User: The target is Dps, a DNA-binding ferritin-like protein from an uncultured Caudovirales phage.

Target sequence: MNELISALKELQADAMKMYAQSHGYHWNVEGRTFKQDHAFFLEIYEDVFDSIDPYAENLRKLGAKAPFGLIQLQQNSVMAINDSLELTSTQMITELIKTNAQIIAKLKDACDTAESAREQGVLNFLADRLDKHEFWQWQLTSTLKTSIM

Starting minibinder sequence: SLLEEFKEFARERLDVFEYIHSSAPSEASAREDLRLLVTALFLGDDGELEEEVFERIWAVHLAAVREMRRRRRRASR

Folding the sequences together gives this model.
């Protein structure tokens, strides 16, 4: 149980970081593919944003308090986000692949933890998030594999 | 093979590898970033990357970085 609560706190914080990252890329992206990238980053940040409340509510259902302070959330996530305002579209996609890969790995571990704890409701939520993030990884990697040279 | 797929990708996207190398604060960080990228691009969510194979991929990555930097030096003339 304490292991699952810890995993949910980490994932909540990771989602906050990925949300801020993708929303910021939506604001700052430039280039030949602007319209596609602008819309793509919007799709990602909306999905990731919408996941944050359910992470917090699953913590509450398990009897834990949900962190909300920006300093505490920053400390709960081990992910390092490149904060440069000068990234190209390709570099933004690369950074999101890296961020998303870390979240996917954490979600897989959290699913195992929820299953071992017999928390089928939490497992169902985590599996849905895993599916969504795997969908984004497919789209992000497909975008990067396309030649722009 | 994984190594051959990576070599092809590296030739097409030298800019990505130069970015990974230059943006990382250390060689250890650059290696971890490359591991994440290769896994995401070529192995999927259940793939595991053997250390011996990764070392060969790292050598290809370094060659890609050197080639991109060589092209930039020529272009700056």
């Amino acid at each position: 149980m304490n292991e699952l609560i810890s995993a949910l706190k980490e994932l909540q914080a990771d989602a906050m970081k990925m949300y801020a990252q993708s929303h910021g890329y939506h604001w700052n992206v430039e280039g030949r593919t602007f319209k596609q990238d602008h819309a793509f980053f919007l799709e990602i940040y909306e999905d990731v944003f919408d996941s944050i409340d359910p992470y917090a509510e699953n913590l509450r259902k398990l009897g834990a308090k949900a962190p909300f302070g920006l300093i505490q959330l920053q400390q709960n996530s081990v992910m390092a986000i490149n904060d440069s305002l000068e990234l190209t579209s390709t570099q933004m996609i690369t950074e999101l692949i890296k961020t998303n890969a870390q979240i996917i790995a954490k979600l897989k571990d959290a699913c195992d933890t929820a299953e071992s704890a017999r928390e089928q409701g939490v497992l169902n939520f985590l599996a849905d998030r895993l599916d969504k993030h795997e969908f984004w990884q497919w789209q992000l990697t497909s975008t990067l594999k396309t030649s722009i040279m | 093979s994984l190594l051959e797929e990576f070599k092809e990708f590296a030739r097409e996207r030298l800019d990505v590898f130069e970015y990974i190398h230059s943006s990382a604060p250390s060689e250890a960080s650059a290696r971890e970033d490359l591991r994440l990228l290769v896994t995401a691009l070529f192995l999927g969510d259940d793939g595991e990357l053997e250390e011996e194979v990764f070392e060969r991929i790292w050598a290809v990555h370094l060659a890609a970085v050197r080639e991109m930097r060589r092209r930039r030096r020529r272009a700056s003339r």

Advisor: All structures and binding outcomes here are computed predictions, not laboratory measurements.

User: Suppose the binder carries Asp33Ser and Leu37Ile. Does it become a poorer binder?

Advisor: No, it is predicted to be a better one, and it becomes the parent, the design that further edits build on. Both positions are in the binder's third helix. Ser33 replaces the aspartate's salt bridge to target Lys98 with a hydrogen bond. Leu37 touches only target Ile97, whereas Ile37 also meets Thr94 and Lys98. Isoleucine branches closer to the backbone and may fit this patch more snugly, though either edit could supply the gain.

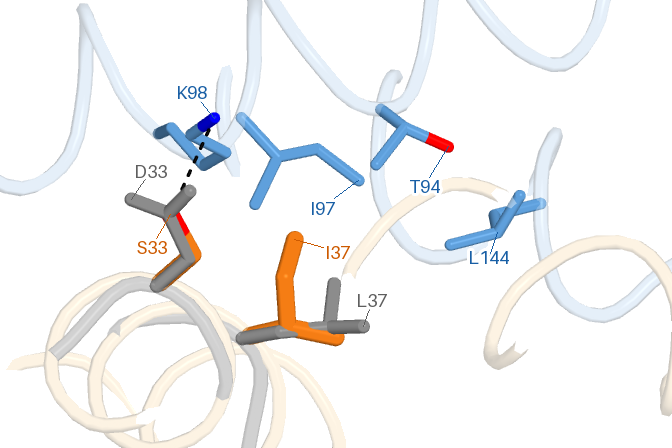
Leu37Ile and Asp33Ser, with old side chains in gray, new ones in orange, and target Thr94, Ile97, Lys98 and Leu144 in blue. Throughout, dashed lines are the polar contacts of just the one model drawn; the description keeps to bonds found in a majority of the models.

User: Do Tyr19Asn and Ser33Tyr make the association less stable?

Advisor: Yes, the modelled association is less stable, so the parent stays. In the binder's second helix, Asn19 keeps the tyrosine's hydrogen bonds to target Asn82 and Glu95 but gives up its packing against Leu87, Thr94 and Glu95. Tyr33 rests on target Lys98 without the serine's hydrogen bond. Binder Asp15 gains bonds to target Gln91, while binder Arg13 loses its bond to target Thr90.

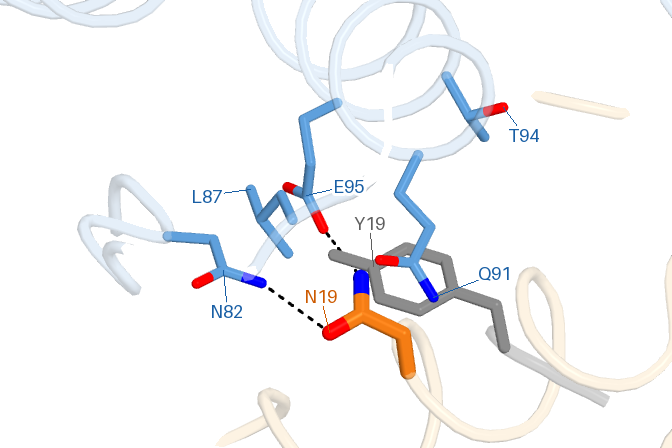
Tyr19Asn beside target Asn82, Leu87, Gln91, Thr94 and Glu95.

User: Is binding better after Leu36Phe and Asp45Met, or not?

Advisor: Not better. It is predicted to be worse, and both edits are dropped. Phe36, in the third helix, adds target Ala101 to the leucine's contacts with Lys98 and Gln102. Met45, in a binder loop, removes a negative charge near target Glu134 but loses touch with Ile104. With gains as well as a loss, the contacts don't clearly explain the decline.

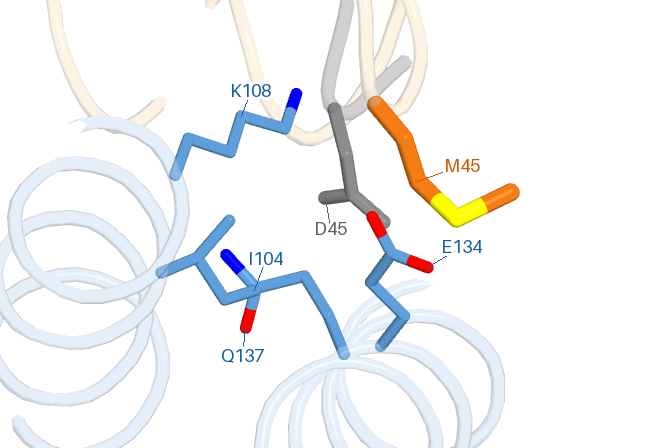
Asp45Met with target Ile104, Lys108, Glu134 and Gln137.

User: Good or bad for binding: Tyr19Ile with Ala40Leu?

Advisor: Very bad, by prediction, so the parent stands. The binder cannot be placed reliably, leaving no new contacts to read. Isoleucine lacks the ring and hydroxyl that Tyr19 uses, and leucine may be too large where Ala40, in the third helix, sits against target Gln137.

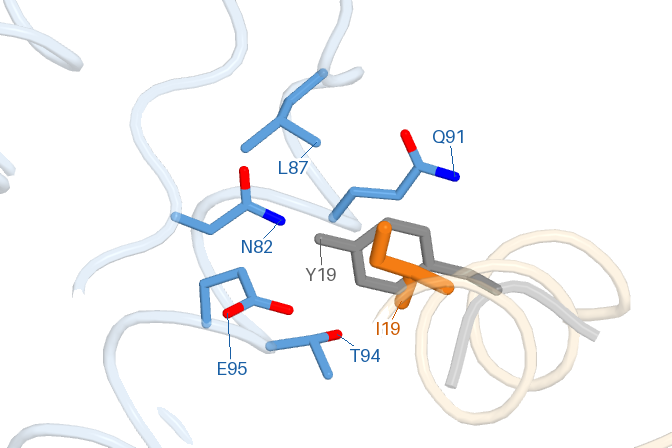
Tyr19Ile with target Asn82, Leu87, Gln91, Thr94 and Glu95.

User: If we swap in Phe9Trp and Tyr19Asn, does the binder hold on any differently?

Advisor: Yes, its predicted hold weakens, and neither edit is kept. In the first helix, Trp9 stays against target Leu144 and adds a hydrogen bond to its backbone, but loses the phenylalanine's contact with Lys145. Asn19 again keeps the tyrosine's hydrogen bonds while shedding most of its packing. Both rounds with Asn19 suggest that polar contacts cannot replace the ring, although neither tests it alone.

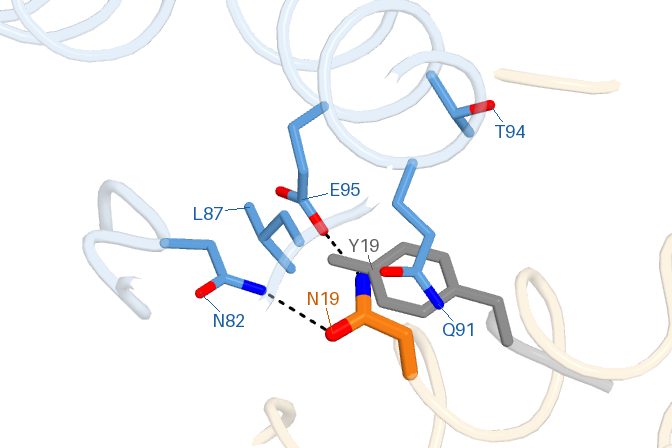
Tyr19Asn near target Asn82, Leu87, Gln91, Thr94 and Glu95.

User: Suppose Val16Ser and Leu41Tyr are present. Is this a poorer binder?

Advisor: Yes, a far poorer one in the prediction, with no dependable bound structure. The parent remains. Its Leu41, in the third helix, lies against target Thr141, Leu144 and Lys145, where a bulky tyrosine may not fit. Val16, in the second helix, only grazes the target, but serine could make that helix less stable.

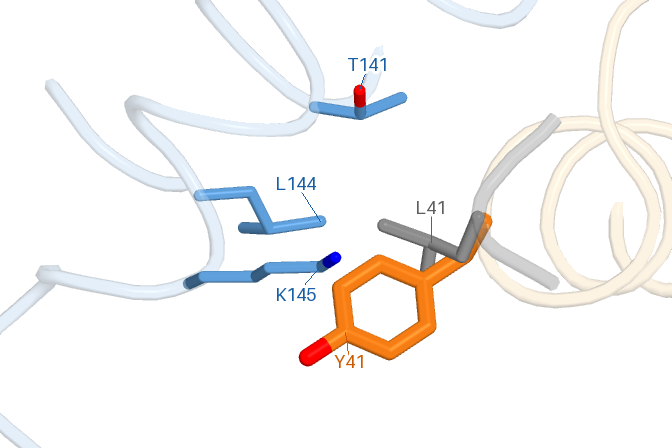
Leu41Tyr with target Thr141, Leu144 and Lys145.

User: Do Ser33Arg and Asp46Arg destabilize the association?

Advisor: Yes, it is expected to be much less stable, so both are discarded. Arg33 puts a positive charge beside target Lys98, where serine makes a hydrogen bond. In the binder's loop, Arg46 forfeits the aspartate's salt bridge to target Lys108 and finds no lasting partner. These lysines probably make poor neighbors for arginine.

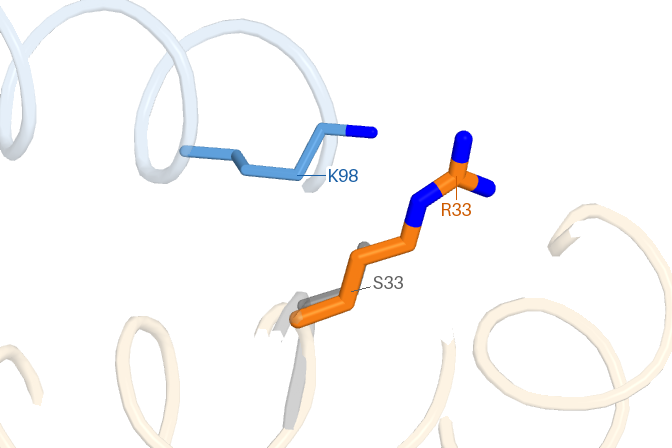
Ser33Arg beside target Lys98.

User: Does binding improve after Tyr19Phe and Ser23Thr, or not?

Advisor: It does not. Predicted binding is worse, and the parent is unchanged. Phe19 preserves the ring's packing but, lacking a hydroxyl, loses the hydrogen bonds to target Asn82 and Glu95. Further along the second helix, Ser23 brushes those same residues, and Thr23 only Asn82. The missing hydroxyl seems the likelier cause, though it is not isolated.

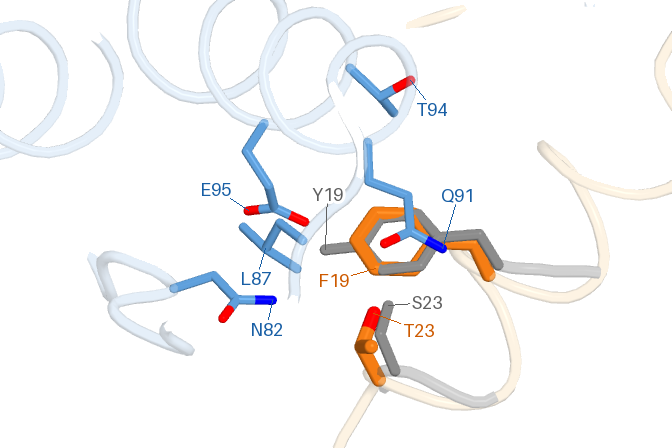
Tyr19Phe and Ser23Thr with target Asn82, Leu87, Gln91, Thr94 and Glu95.

User: Are Tyr19Gly and Leu41Ile good or bad for binding?

Advisor: Bad, by a wide predicted margin, so neither carries forward. Gly19 has no side chain to take over the tyrosine's contacts, and glycine tends to loosen helices. Ile41 keeps contact with target Leu144 and the bond from its own backbone to Lys145, but no longer nestles against Thr141 or Lys145.

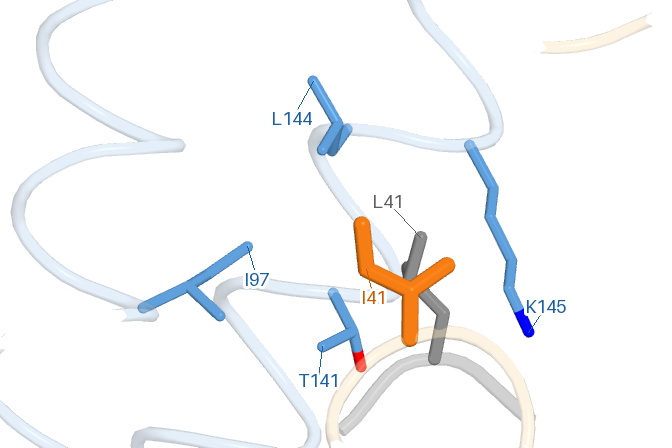
Leu41Ile among target Ile97, Thr141, Leu144 and Lys145.

User: With Asp45Ser and Met68Tyr swapped in, does the binder hold on differently?

Advisor: Yes, it is predicted to hold on better, and this becomes the parent. Asp45 places a negative charge near target Glu134. Ser45 removes that charge, keeps the backbone bond to target Lys108, and adds side-chain hydrogen bonds to Lys108 and Glu134, though it gives up packing against Ile104 and Glu134. Trading repulsion for hydrogen bonds plausibly helps. Position 68, in the binder's fourth helix, has no persistent target contact before or after, but could contribute through the fold.

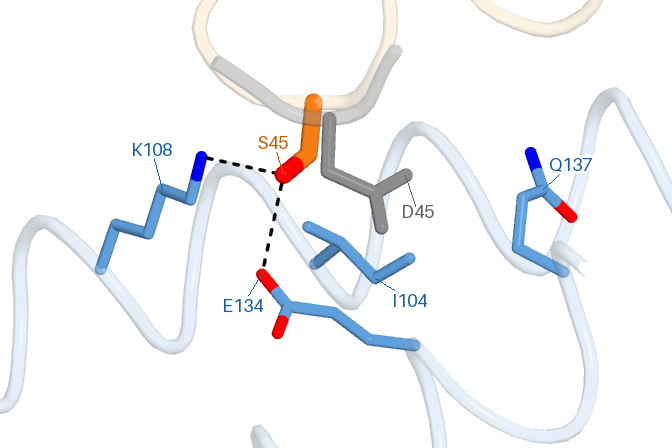
Asp45Ser with target Ile104, Lys108, Glu134 and Gln137.

User: Suppose this parent gains Arg13Thr and Asp46Glu. Is it a poorer binder?

Advisor: Yes, it is computed to be much poorer, and the edits are set aside. From a binder loop, the long Arg13 hydrogen-bonds to target Thr90 and the backbone of Leu144. The shorter threonine merely touches target Ile148. Glu46 retains the salt bridge to target Lys108 but brings its charge near Glu134. Lost bonds and new repulsion may both matter.

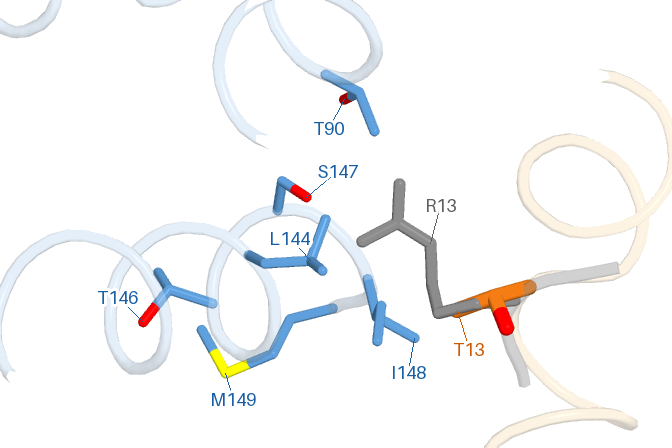
Arg13Thr with target Thr90, Leu144, Thr146, Ser147, Ile148 and Met149.

User: Do Ser23Ala and Leu36Phe make the complex less stable?

Advisor: Yes, far less stable as modelled, so the parent stays. Ala23 loses the serine's faint contact with target Glu95. Phe36 keeps target Gln102 but trades Lys98 for Ala101, and binder Arg13 gains a hydrogen bond to target Ser147. These small shifts don't explain so large a drop.

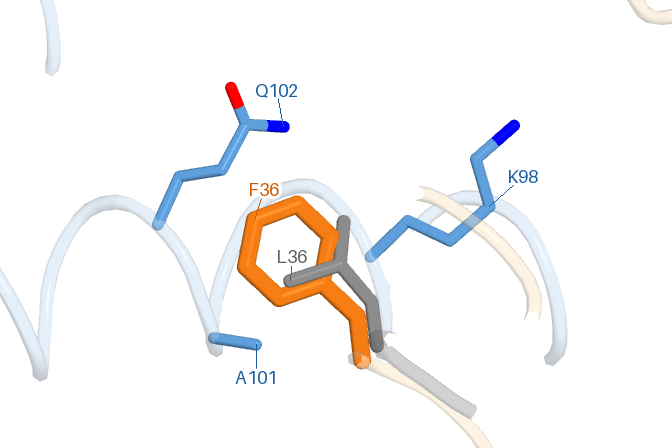
Leu36Phe beside target Lys98, Ala101 and Gln102.

User: Is binding better with Thr39Leu and Tyr68Ile, or not?

Advisor: No, the prediction is worse, and neither is retained. Neither binder position engages the target steadily, before or after, and the only new contact is between binder Leu36 and target Ala101. The interface offers no explanation, so the cause may lie within the binder's fold.

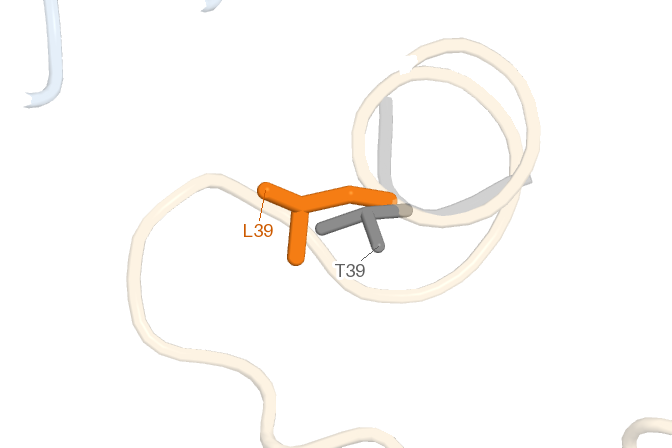
Thr39Leu, with no target residue near enough to draw.

User: Good or bad for binding: Leu41Val with Tyr68Ile?

Advisor: Bad, according to the prediction, so the parent holds. The shorter Val41 still touches target Thr141 and Lys145, but misses Leu144 and loses its backbone hydrogen bond to Lys145. Valine may lack the reach for this patch. Ile68 has no regular target contact, yet it appears in the previous round too and may share the blame.

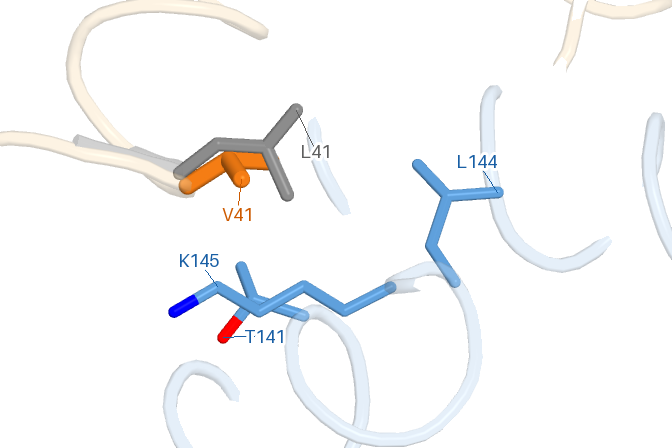
Leu41Val with target Thr141, Leu144 and Lys145.

User: If we swap in Phe9Met and Tyr19Val, does the binder's hold change?

Advisor: Yes, its expected hold is far weaker, and both edits are dropped. Met9 loses the phenylalanine's contacts with target Leu144 and Lys145. Val19 still meets target Gln91, Thr94 and Glu95, but neither reaches Leu87 nor bonds to Asn82 and Glu95. Binder Arg13 also loses its bond to the target's Leu144 backbone. New contacts from the second helix apparently cannot make up for the missing rings.

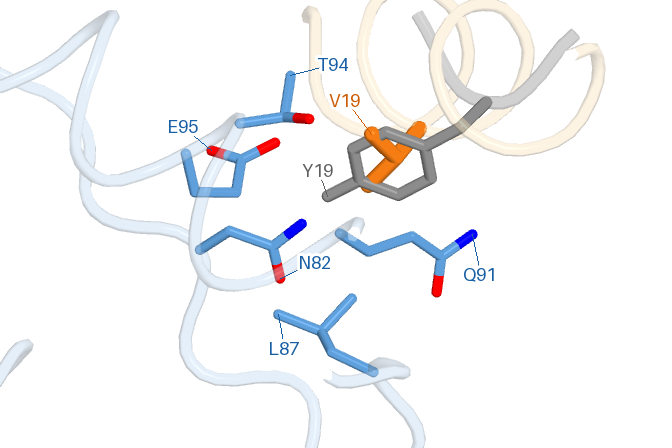
Tyr19Val with target Asn82, Leu87, Gln91, Thr94 and Glu95.

User: Suppose Leu41Val and Ser45Asp are present. Does the binder become poorer?

Advisor: Yes, it is predicted to be poorer, and the parent is kept. Val41 again loses target Leu144 and the backbone bond to Lys145. Restoring Asp45 regains contact with target Ile104, but removes the serine's side-chain hydrogen bonds and returns a negative charge beside Glu134. This fits a preference for serine, although the valine could account for the decline.

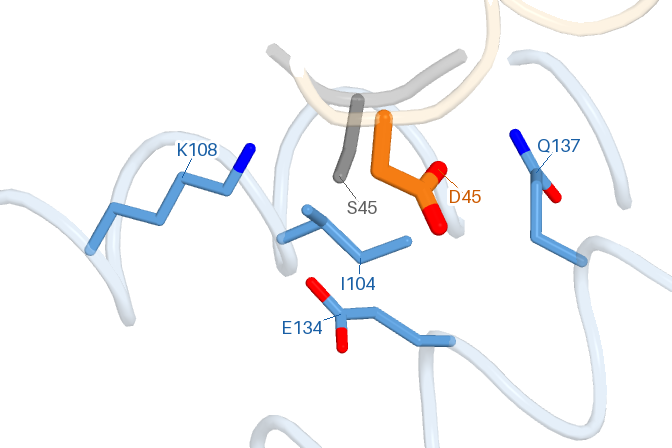
Ser45Asp with target Ile104, Lys108, Glu134 and Gln137.

User: Which design is best overall?

Advisor: The one carrying Asp33Ser, Leu37Ile, Asp45Ser and Met68Tyr. It is predicted to bind far better than the starting design, and its interface is modelled with confidence.

Final sequence: SLLEEFKEFARERLDVFEYIHSSAPSEASARESLRLIVTALFLGSDGELEEEVFERIWAVHLAAVREYRRRRRRASR

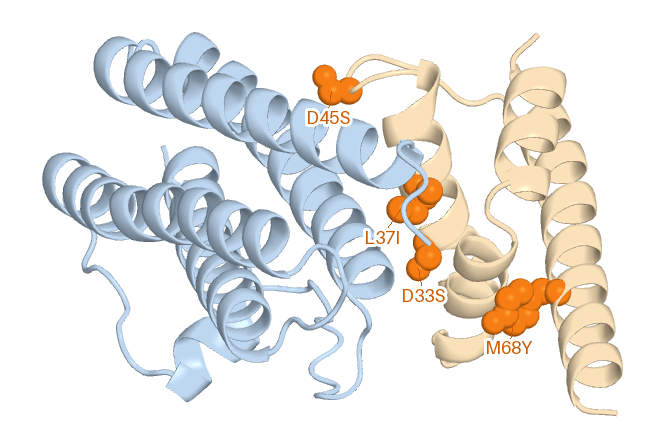
The whole final complex, with the target in pale blue, the binder in pale orange, and side chains that differ from the start as orange spheres.

User: What does this target want from a binder?

Advisor: Every round pairs edits, so preferences at single positions are inferences. The predictions favor tyrosine at binder position 19, with its ring against target Leu87, Gln91 and Thr94 and its hydroxyl bonding to Asn82 and Glu95. Around target Leu144, they favor the binder's aromatic Phe9, medium-sized hydrophobic Leu41 and long hydrogen-bond donor Arg13. Along the binder's third helix, they favor aliphatic Leu36 and Ile37 near target Lys98, and small Ala40 against target Gln137.

Near the target's charges, the predictions favor small, neutral hydrogen-bonding side chains, serines here, at binder positions 33 and 45, and a short acid, Asp46, facing target Lys108. Binder Tyr68 is worth keeping, though its role is unexplained. They argue against positive charge beside target Lys98 or Lys108, negative charge beside target Glu134, extra bulk at binder positions 36, 40 and 41, and any of the tried replacements for Tyr19 or Leu41.